# Fitting an antibody to a site of mixed charge

How can an antibody grip a surface where acidic and basic side chains sit beside nonpolar patches? Burying a charge costs it its contact with water, so the binder must offer polar partners while still packing closely. A TIGR02391 family protein from Pseudomonadota poses this problem.

Target sequence: MGRLNAALEARAVHDEVFVYCREELLQENCFHAVFEATKGIGERIRILSGLTFDGVDLITKVLLGQSPVLAIAPLSTDSERSEQKGLANLLIGLFGAVRNPLAQTPKTVWPMTEQDALDILTLISLLQRKIDHVRKIT

Starting antibody Fv: VH: EVQLVQSGAEVKKPGSSVKVSCKASGYTFTSHAMHWVRQAPGQGLEWIGEIDPSDGYLNYNQKFKDRATLTVDKSTSTAYMELSSLRSEDTAVYYCARKVRLRKGLSLLDIWGQGTLVTVSS VL: DIQMTQSPSSVSASVGDRVTITCKASQGISNYLAWYQQKPGKSPKLLIYATNNLASGVPSRFSDSGSGTDFTLTISSLQPEDFATYFCQQLFTFQATFGGGTKVEIK

Computed backbone of the complex, before any changes:
């Protein structure tokens, strides 16, 4: 059992994180663990929405606009609508700051530290927990 | 064995409040949201709301949102439902029920407490 | 909010009969529907969900069908332990709602 996996368990990281990167965590492969967990966010949103888009396009179609497919709340108040946009922005940021650079950078070039991986996987855990409360509204 | 054990029956006066407890055992309390549902005598089921113990997420039936308060105590694996400004039509059996989330987002109430009768009368 | 309309409100039947209960949603809910059984003085029990997914311990004489707005629970051969009230529940929106219930009684 690697130090990264033990640290994630101590933080009670969301189970969906482990679904996508269990093998990489067992191999202590920080780069691929983060990459697989990040892809897991997109995959879960595709499953919930029934749409086949990816990345920013997926998030935009699903959470934003006049008729979102998924919602974190009924969207009847300004606070609820702001929270919806906030979730979308966090997810777009995850893809832009983490997933896309990992996909474009050879793993031998990306100096992913154990601390970097812990921080990112913890962020993914928070996002997965927010996704737990999403409903399909169309 | 997964169990939800609720507090005993209560008799209340109009205008007062009631707080029903639901103690969970046999599973990881923070892994499942807890729902509250009531059933007036001879009537159907009416959903009150839900709380997720992991992060405190709340979702109330609009009918109850000004009078109902759902809370949890993670250290005792216990969920609570408080209903204020009681009226005679609040006389019902109040149930807690555990949510199970399936991969496609379908949520089910798979385990129910035994129910708590709350009687509101002068 | 989505209203769930159950029919009939009650049915009188004999052991061995086929019993059919319907549930209609006021708007499409895909197959996001569950059925519960409640015996007198007891709490509801999850029975079947999302088109023929039986809960643990539920006999195969129970089946459900439907998608969109119209849903049916069928008991293929009624047994003495099946006399109860049955409720549908939609699980599609933030405001979970139940049908009004169908009481299955001895004829």
């Amino acid at each position: 059992m690697g130090r990264l996996n033990a640290a994630l368990e101590a933080r009670a990281v969301h189970d969906e994180v482990f679904v996508y990167c269990r093998e990489e965590l067992l191999q202590e492969n920080c780069f691929h663990a983060v990459f697989e967990a990040t892809k897991g966010i997109g995959e879960r949103i595709r499953i919930l929405s029934g749409l086949t888009f990816d990345g920013v396009d997926l998030i935009t179609k699903v959470l934003l606009g006049q008729s979102p497919v998924l919602a974190i709340a009924p969207l009847s108040t300004d606070s609820e609508r702001s929270e919806q946009k906030g979730l979308a922005n966090l997810l777009i940021g995850l893809f832009g700051a983490v997933r896309n650079p990992l996909a474009q950078t050879p793993k031998t070039v990306w100096p992913m530290t154990e601390q970097d991986a812990l921080d990112i996987l913890t962020l993914i855990s928070l996002l997965q927990r927010k996704i737990d409360h999403v409903r399909k509204i169309t | 064995e997964v169990q939800l054990v609720q507090s005993g029956a209560e008799v209340k006066k109009p205008g007062s409040s009631v707080k029903v407890s639901c103690k969970a055992s046999g599973y990881t309390f923070t892994s499942h949201a807890m729902h509250w549902v009531r059933q007036a005598p001879g009537q159907g089921l009416e959903w009150i709301g839900e709380i997720d113990p992991s992060d405190g997420y709340l979702n109330y039936n609009q009918k109850f949102k000004d009078r109902a308060t759902l809370t949890v105590d993670k250290s005792t694996s216990t969920a609570y439902m408080e209903l204020s400004s009681l009226r005679s039509e609040d006389t019902a059996v109040y149930y807690c029920a555990r949510k199970v989330r399936l991969r496609k987002g379908l949520s089910l109430l798979d385990i129910w407490g035994q129910g708590t009768l709350v009687t509101v009368s002068s | 909010d989505i209203q769930m309309t159950q029919s009939p409100s009650s049915v009188s039947a004999s052991v061995g009969d086929r019993v059919t209960i319907t549930c209609k949603a006021s708007q499409g809910i895909s197959n996001y529907l569950a059925w519960y059984q409640q015996k007198p003085g007891k709490s509801p029990k999850l029975l079947i969900y999302a088109t023929n997914n039986l809960a643990s311990g539920v006999p195969s004489r129970f089946s459900d069908s439907g998608s969109g707005t119209d849903f049916t629970l069928t008991i293929s051969s009624l047994q003495p332990e099946d006399f109860a009230t049955y409720f549908c529940q939609q699980l599609f929106t933030f405001q979970a709602t139940f049908g009004g219930g169908t009481k299955v009684e001895i004829k």

All structures and binding effects here are computed, not measured. Residues are numbered sequentially along each chain, without an antibody numbering scheme. Each trial is built on and compared with the parent sequence, the best design so far.

## Around target R135

Trial 1. What do heavy-chain K99E and light-chain Q95V do? K99, in CDR-H3, lies near the like charge of target R135, while Q95 has no lasting target contact.

Prediction: The pair is computed to be favorable, and both substitutions enter the parent sequence. E99 forms a salt bridge with R135, and heavy-chain R101 gains hydrogen bonds to the backbone of target D132 and V134, though it also nears R135. Since V95 makes no steady contact, turning repulsion into attraction is the likely explanation, but K99E is not tested alone.

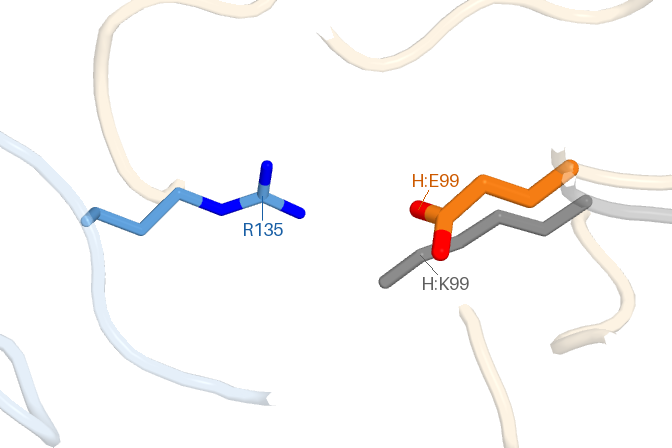
Heavy-chain K99E beside target R135, with the old side chain gray, the new one orange and the target blue. The close-ups each come from a single predicted structure, whose polar contacts are dashed; the text goes by what most predictions agree on, which may be fewer bonds.

Trial 2. What follows from heavy-chain K104R and S107V with light-chain L91N? K104 grazes target I47 and L48, S107 hydrogen-bonds to target R135, and L91 rests against that arginine.

Prediction: Predicted affinity falls, so the parent sequence stays. R104 remains peripheral, V107 and N91 only brush R135, and heavy-chain E99 loses its salt bridge. Removing a hydroxyl and a packing partner probably loosens the arginine's surroundings.

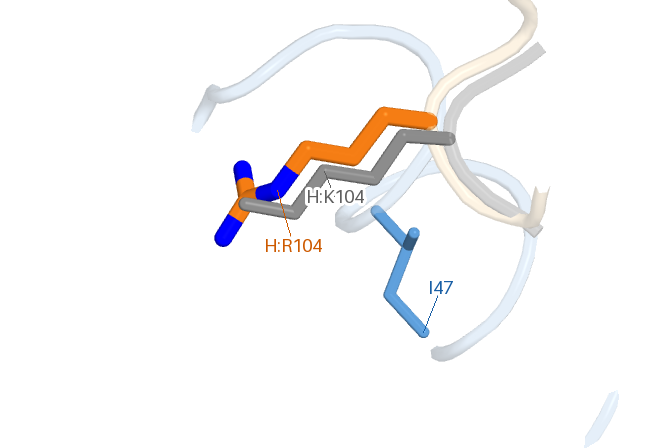
Heavy-chain K104R near target I47.

## The CDR3 loops and their neighbors

Trial 3. How do heavy-chain D52Q, R101H and S107W fare? D52 skims target H133, R101 bonds to the target backbone, and S107 bonds to target R135.

Prediction: Predicted affinity is far lower, and the set is dropped. No reliable binding arrangement emerges, so new contacts are unknown. Histidine may lack arginine's reach, and tryptophan may crowd R135.

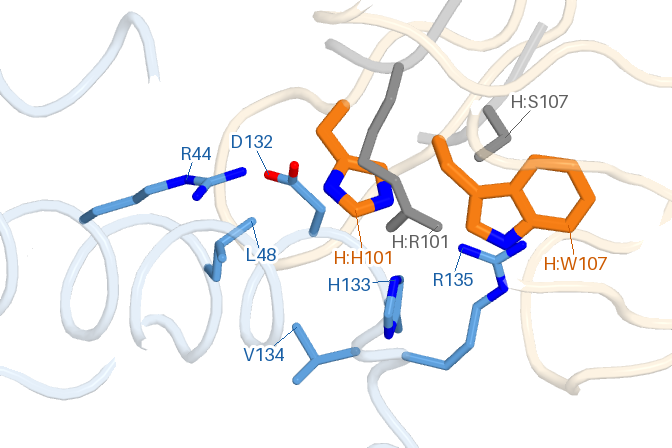
Heavy-chain R101H and S107W among target R44, L48 and D132 through R135.

Trial 4. What about heavy-chain R101E and G105V with light-chain F94S? R101 holds the target backbone, G105 lightly touches target L48 and R135, and F94 lies against target A71 through P74 and R135.

Prediction: This combination is computed to be strongly unfavorable and is not kept. Its placement is uncertain. Glutamate cannot donate arginine's hydrogen bonds, and serine lacks phenylalanine's broad nonpolar face, so either loss could matter.

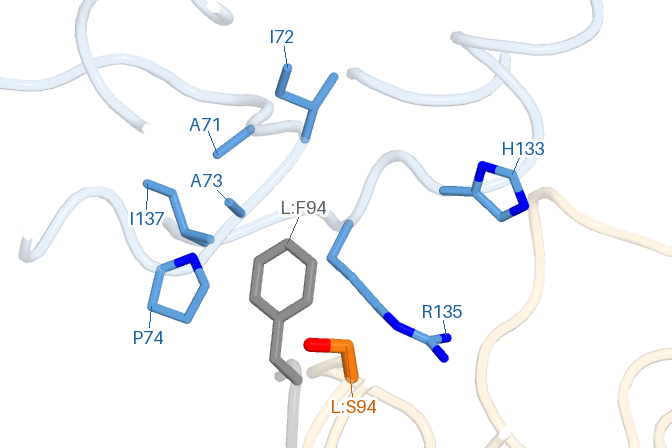
Light-chain F94S, overlaid on the parent pose, near target A71 through P74 and R135.

Trial 5. What happens with heavy-chain Y57F, R101Y and S107E? Y57 leans on target H133, while R101 and S107 hydrogen-bond to the target backbone and target R135, respectively.

Prediction: Predicted affinity falls sharply, leaving the parent sequence unchanged. The complex is poorly defined. An acid near R135 looks complementary, but it may not fit, or may not compensate for losing R101.

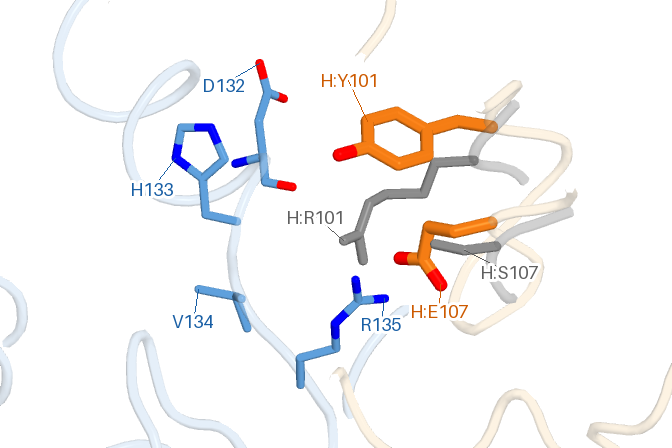
Heavy-chain R101Y and S107E, overlaid on the parent pose, beside target D132 through R135.

Trial 6. How do heavy-chain R103E and light-chain F94M compare with the parent sequence? R103 forms a salt bridge with target E16, hydrogen-bonds to target Y20, and sits against target I47 near target R44. F94 covers the target's A71 to P74 loop.

Prediction: Predicted affinity is much lower, and neither is retained. Without a dependable structure, plausible causes are repulsion from E16 and loss of the flat aromatic ring.

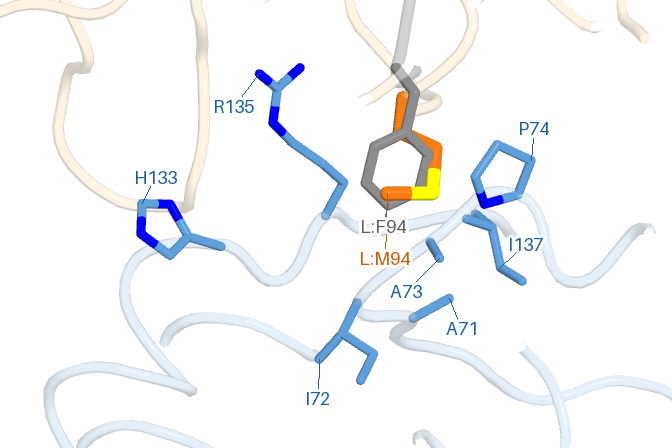
Light-chain F94M near target A71 through P74 and R135.

Trial 7. What if heavy-chain R101Q replaces the backbone-binding arginine while light-chain F94W enlarges the ring on that target loop?

Prediction: The pair is computed to be highly unfavorable and is set aside. The antibody cannot be placed with confidence. Glutamine may be too short to reproduce the bonds, or tryptophan too bulky for the loop.

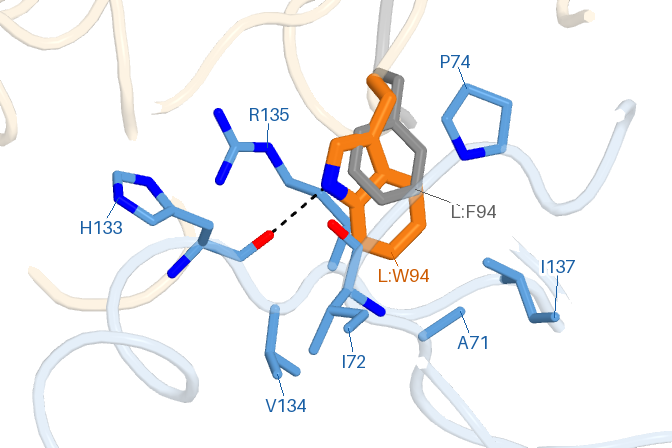
Light-chain F94W near target A71, I72, P74 and R135.

Trial 8. What comes of heavy-chain D52G and R103K with light-chain L91F? D52 grazes target H133, R103 engages target E16 and Y20, and L91 contacts target R135.

Prediction: Predicted affinity falls steeply, so the parent sequence stands. No trustworthy contacts are available to explain why. Lysine keeps the charge but not arginine's hydrogen-bonding geometry, glycine adds flexibility, and phenylalanine could crowd R135.

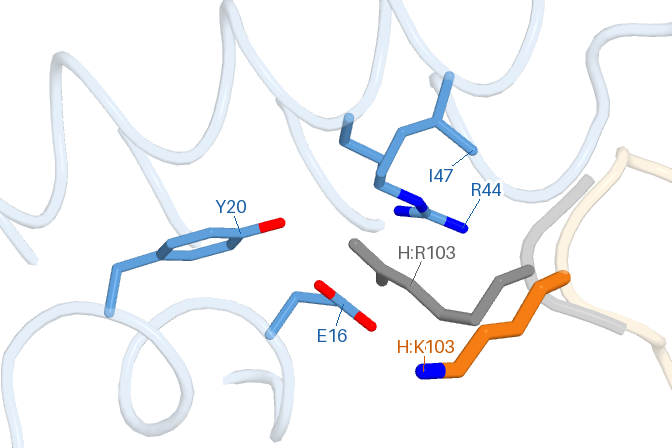
Heavy-chain R103K among target E16, Y20, R44 and I47.

## The target's C-terminal loop and adjoining surfaces

Trial 9. What do heavy-chain K104R and light-chain S30E and L91Q bring? K104 skims target I47 and L48, S30 has no steady partner, and L91 rests on target R135.

Prediction: Predicted affinity rises, and all three join the parent sequence. E30 forms a salt bridge with target K136. Q91 keeps the packing on R135 and adds hydrogen bonding, including through backbone, while heavy-chain R101 now also lies against R135. R104 still only grazes the target, so the light-chain substitutions probably explain the gain, though their shares are unknown.

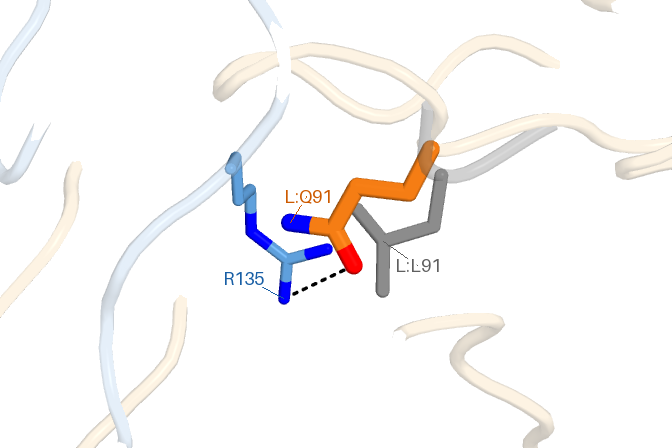
Light-chain L91Q beside target R135.

Trial 10. How do heavy-chain R101Y and S107G fare? R101 bonds to the backbone of target D132 and V134 and flanks target R135, the hydrogen-bond partner of S107.

Prediction: Predicted affinity is far lower, and both are discarded. The binding geometry is unresolved. Tyrosine probably cannot reproduce arginine's bonds, and glycine has no hydroxyl to offer R135.

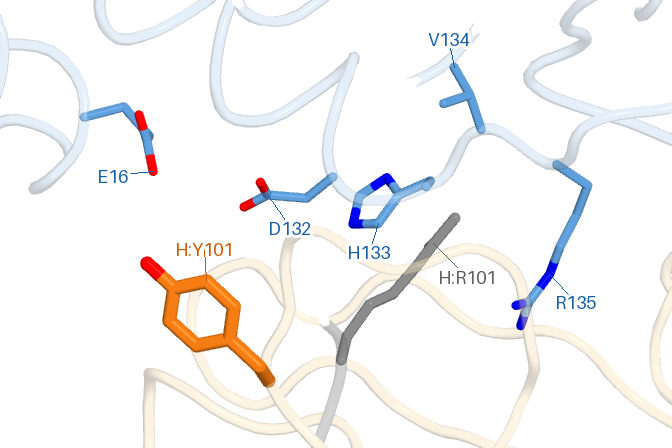
Heavy-chain R101Y near target E16 and D132 through R135.

Trial 11. What happens with heavy-chain E99D and S107V plus light-chain Q91N? All three original residues make polar contacts with target R135.

Prediction: The set is computed to be strongly unfavorable and is not carried forward. D99 and N91 lose steady contact, V107 scarcely reaches R135, and heavy-chain R101 loses its bond to target V134. Aspartate and asparagine preserve the chemistry but are one carbon shorter, suggesting that reach matters.

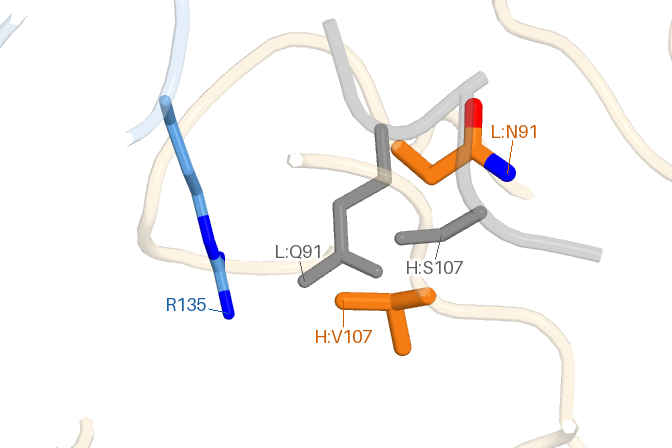
Light-chain Q91N and heavy-chain S107V around target R135.

Trial 12. What about heavy-chain Y57W and R101N with light-chain F94W? Y57 contacts target H133, R101 binds the target backbone, and F94 covers target A71 through P74, R135 and I137.

Prediction: Predicted affinity falls a long way, and the parent sequence remains. No clear docking arrangement results. Asparagine's short reach or the larger rings could be responsible.

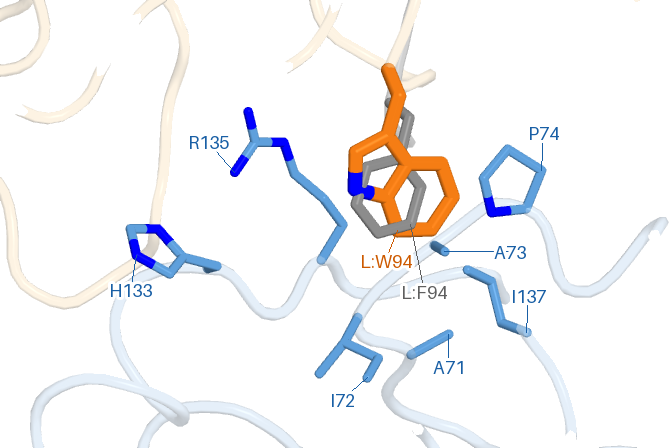
Light-chain F94W near target A71 through P74, R135 and I137.

Trial 13. What do heavy-chain R104L and light-chain F94V change? R104 brushes target I47 and L48, while F94 spans target A71 through P74, R135 and I137.

Prediction: Predicted affinity is much lower, so neither is kept. L104 stays marginal, but V94 reaches only A73 and P74, and light-chain Q91 loses its backbone hydrogen bond with R135. New bonds from heavy-chain Y57 to target I72 and light-chain F92 to target K136 apparently cannot offset the smaller packing surface.

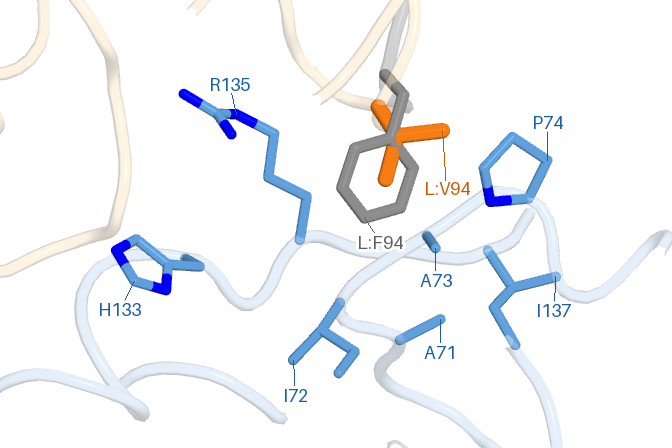
Light-chain F94V near target A71 through P74, R135 and I137.

Trial 14. What follows from heavy-chain R103E with light-chain Q91L and V95Q? R103 engages target E16, Y20 and I47, Q91 bonds to target R135, and V95 has no stable contact.

Prediction: The combination is computed to be unfavorable and is dropped. E103 keeps only the packing against I47, L91 hardly contacts R135, and Q95 remains unengaged. Lost polar bonds at both sites probably outweigh relief from the like charge of target R44.

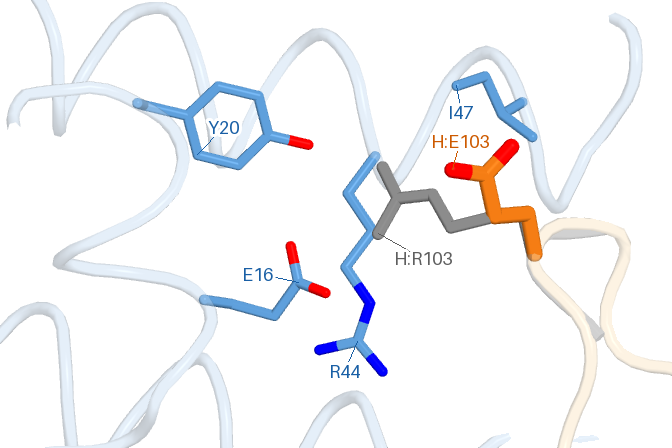
Heavy-chain R103E among target E16, Y20, R44 and I47.

Trial 15. How do heavy-chain E50I and E99D with light-chain F94M fare? Both glutamates form salt bridges with target R135, and F94 packs against it and the neighboring nonpolar loop.

Prediction: Predicted affinity falls sharply, and the parent sequence is retained. The complex is too uncertain to interpret, but removing one acid and shortening the other plausibly leaves R135 poorly compensated, while methionine may pack less well.

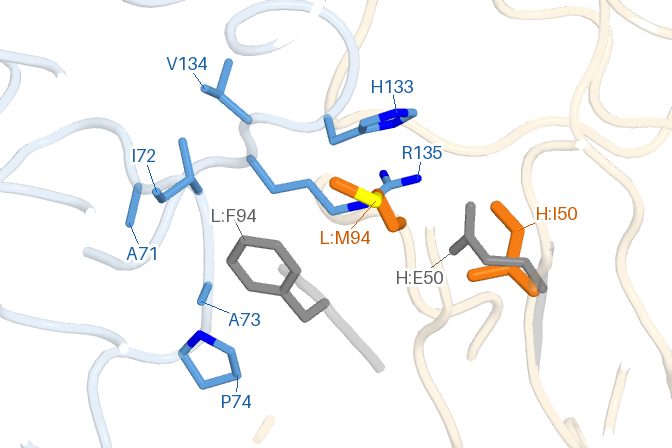
Light-chain F94M and heavy-chain E50I, overlaid on the parent pose, near target A71 through P74 and R135.

## The whole interface

The best design comes from trial 9 and carries heavy-chain K99E and K104R with light-chain S30E, L91Q and Q95V. Its predicted affinity is far higher than the starting antibody's, and its interface is modelled with confidence.

Final sequence: VH: EVQLVQSGAEVKKPGSSVKVSCKASGYTFTSHAMHWVRQAPGQGLEWIGEIDPSDGYLNYNQKFKDRATLTVDKSTSTAYMELSSLRSEDTAVYYCAREVRLRRGLSLLDIWGQGTLVTVSS VL: DIQMTQSPSSVSASVGDRVTITCKASQGIENYLAWYQQKPGKSPKLLIYATNNLASGVPSRFSDSGSGTDFTLTISSLQPEDFATYFCQQQFTFVATFGGGTKVEIK

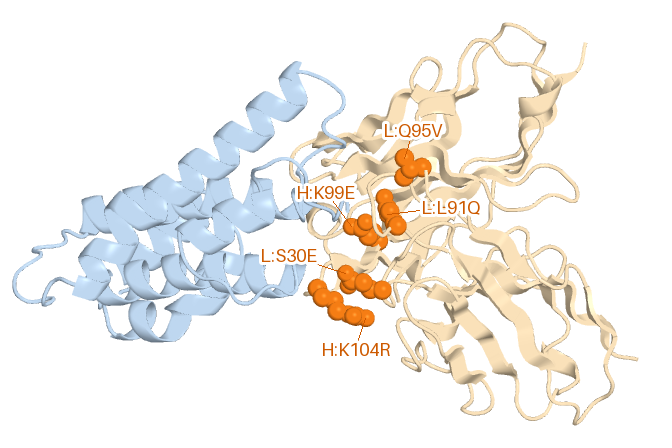
The final complex, with the target pale blue, the antibody pale orange and substituted side chains as orange spheres.

What does this target want from a binder? The predictions favor surrounding target R135 with partners that reach it: glutamates at heavy-chain 50 and 99, serine at heavy-chain 107 and glutamine at light-chain 91. Nearby, light-chain E30 pairs with target K136, and heavy-chain D52, D55 and Y57 hold target H133.

They also favor keeping heavy-chain R101 for the target backbone, heavy-chain R103 for target E16 and Y20, and light-chain F94 for the nonpolar loop. Every trial replacing one of these lowers predicted affinity, though always alongside other substitutions. The predictions argue against shortening the polar side chains around R135, trading them for nonpolar ones, or assuming that a chemically similar residue will fit the same space.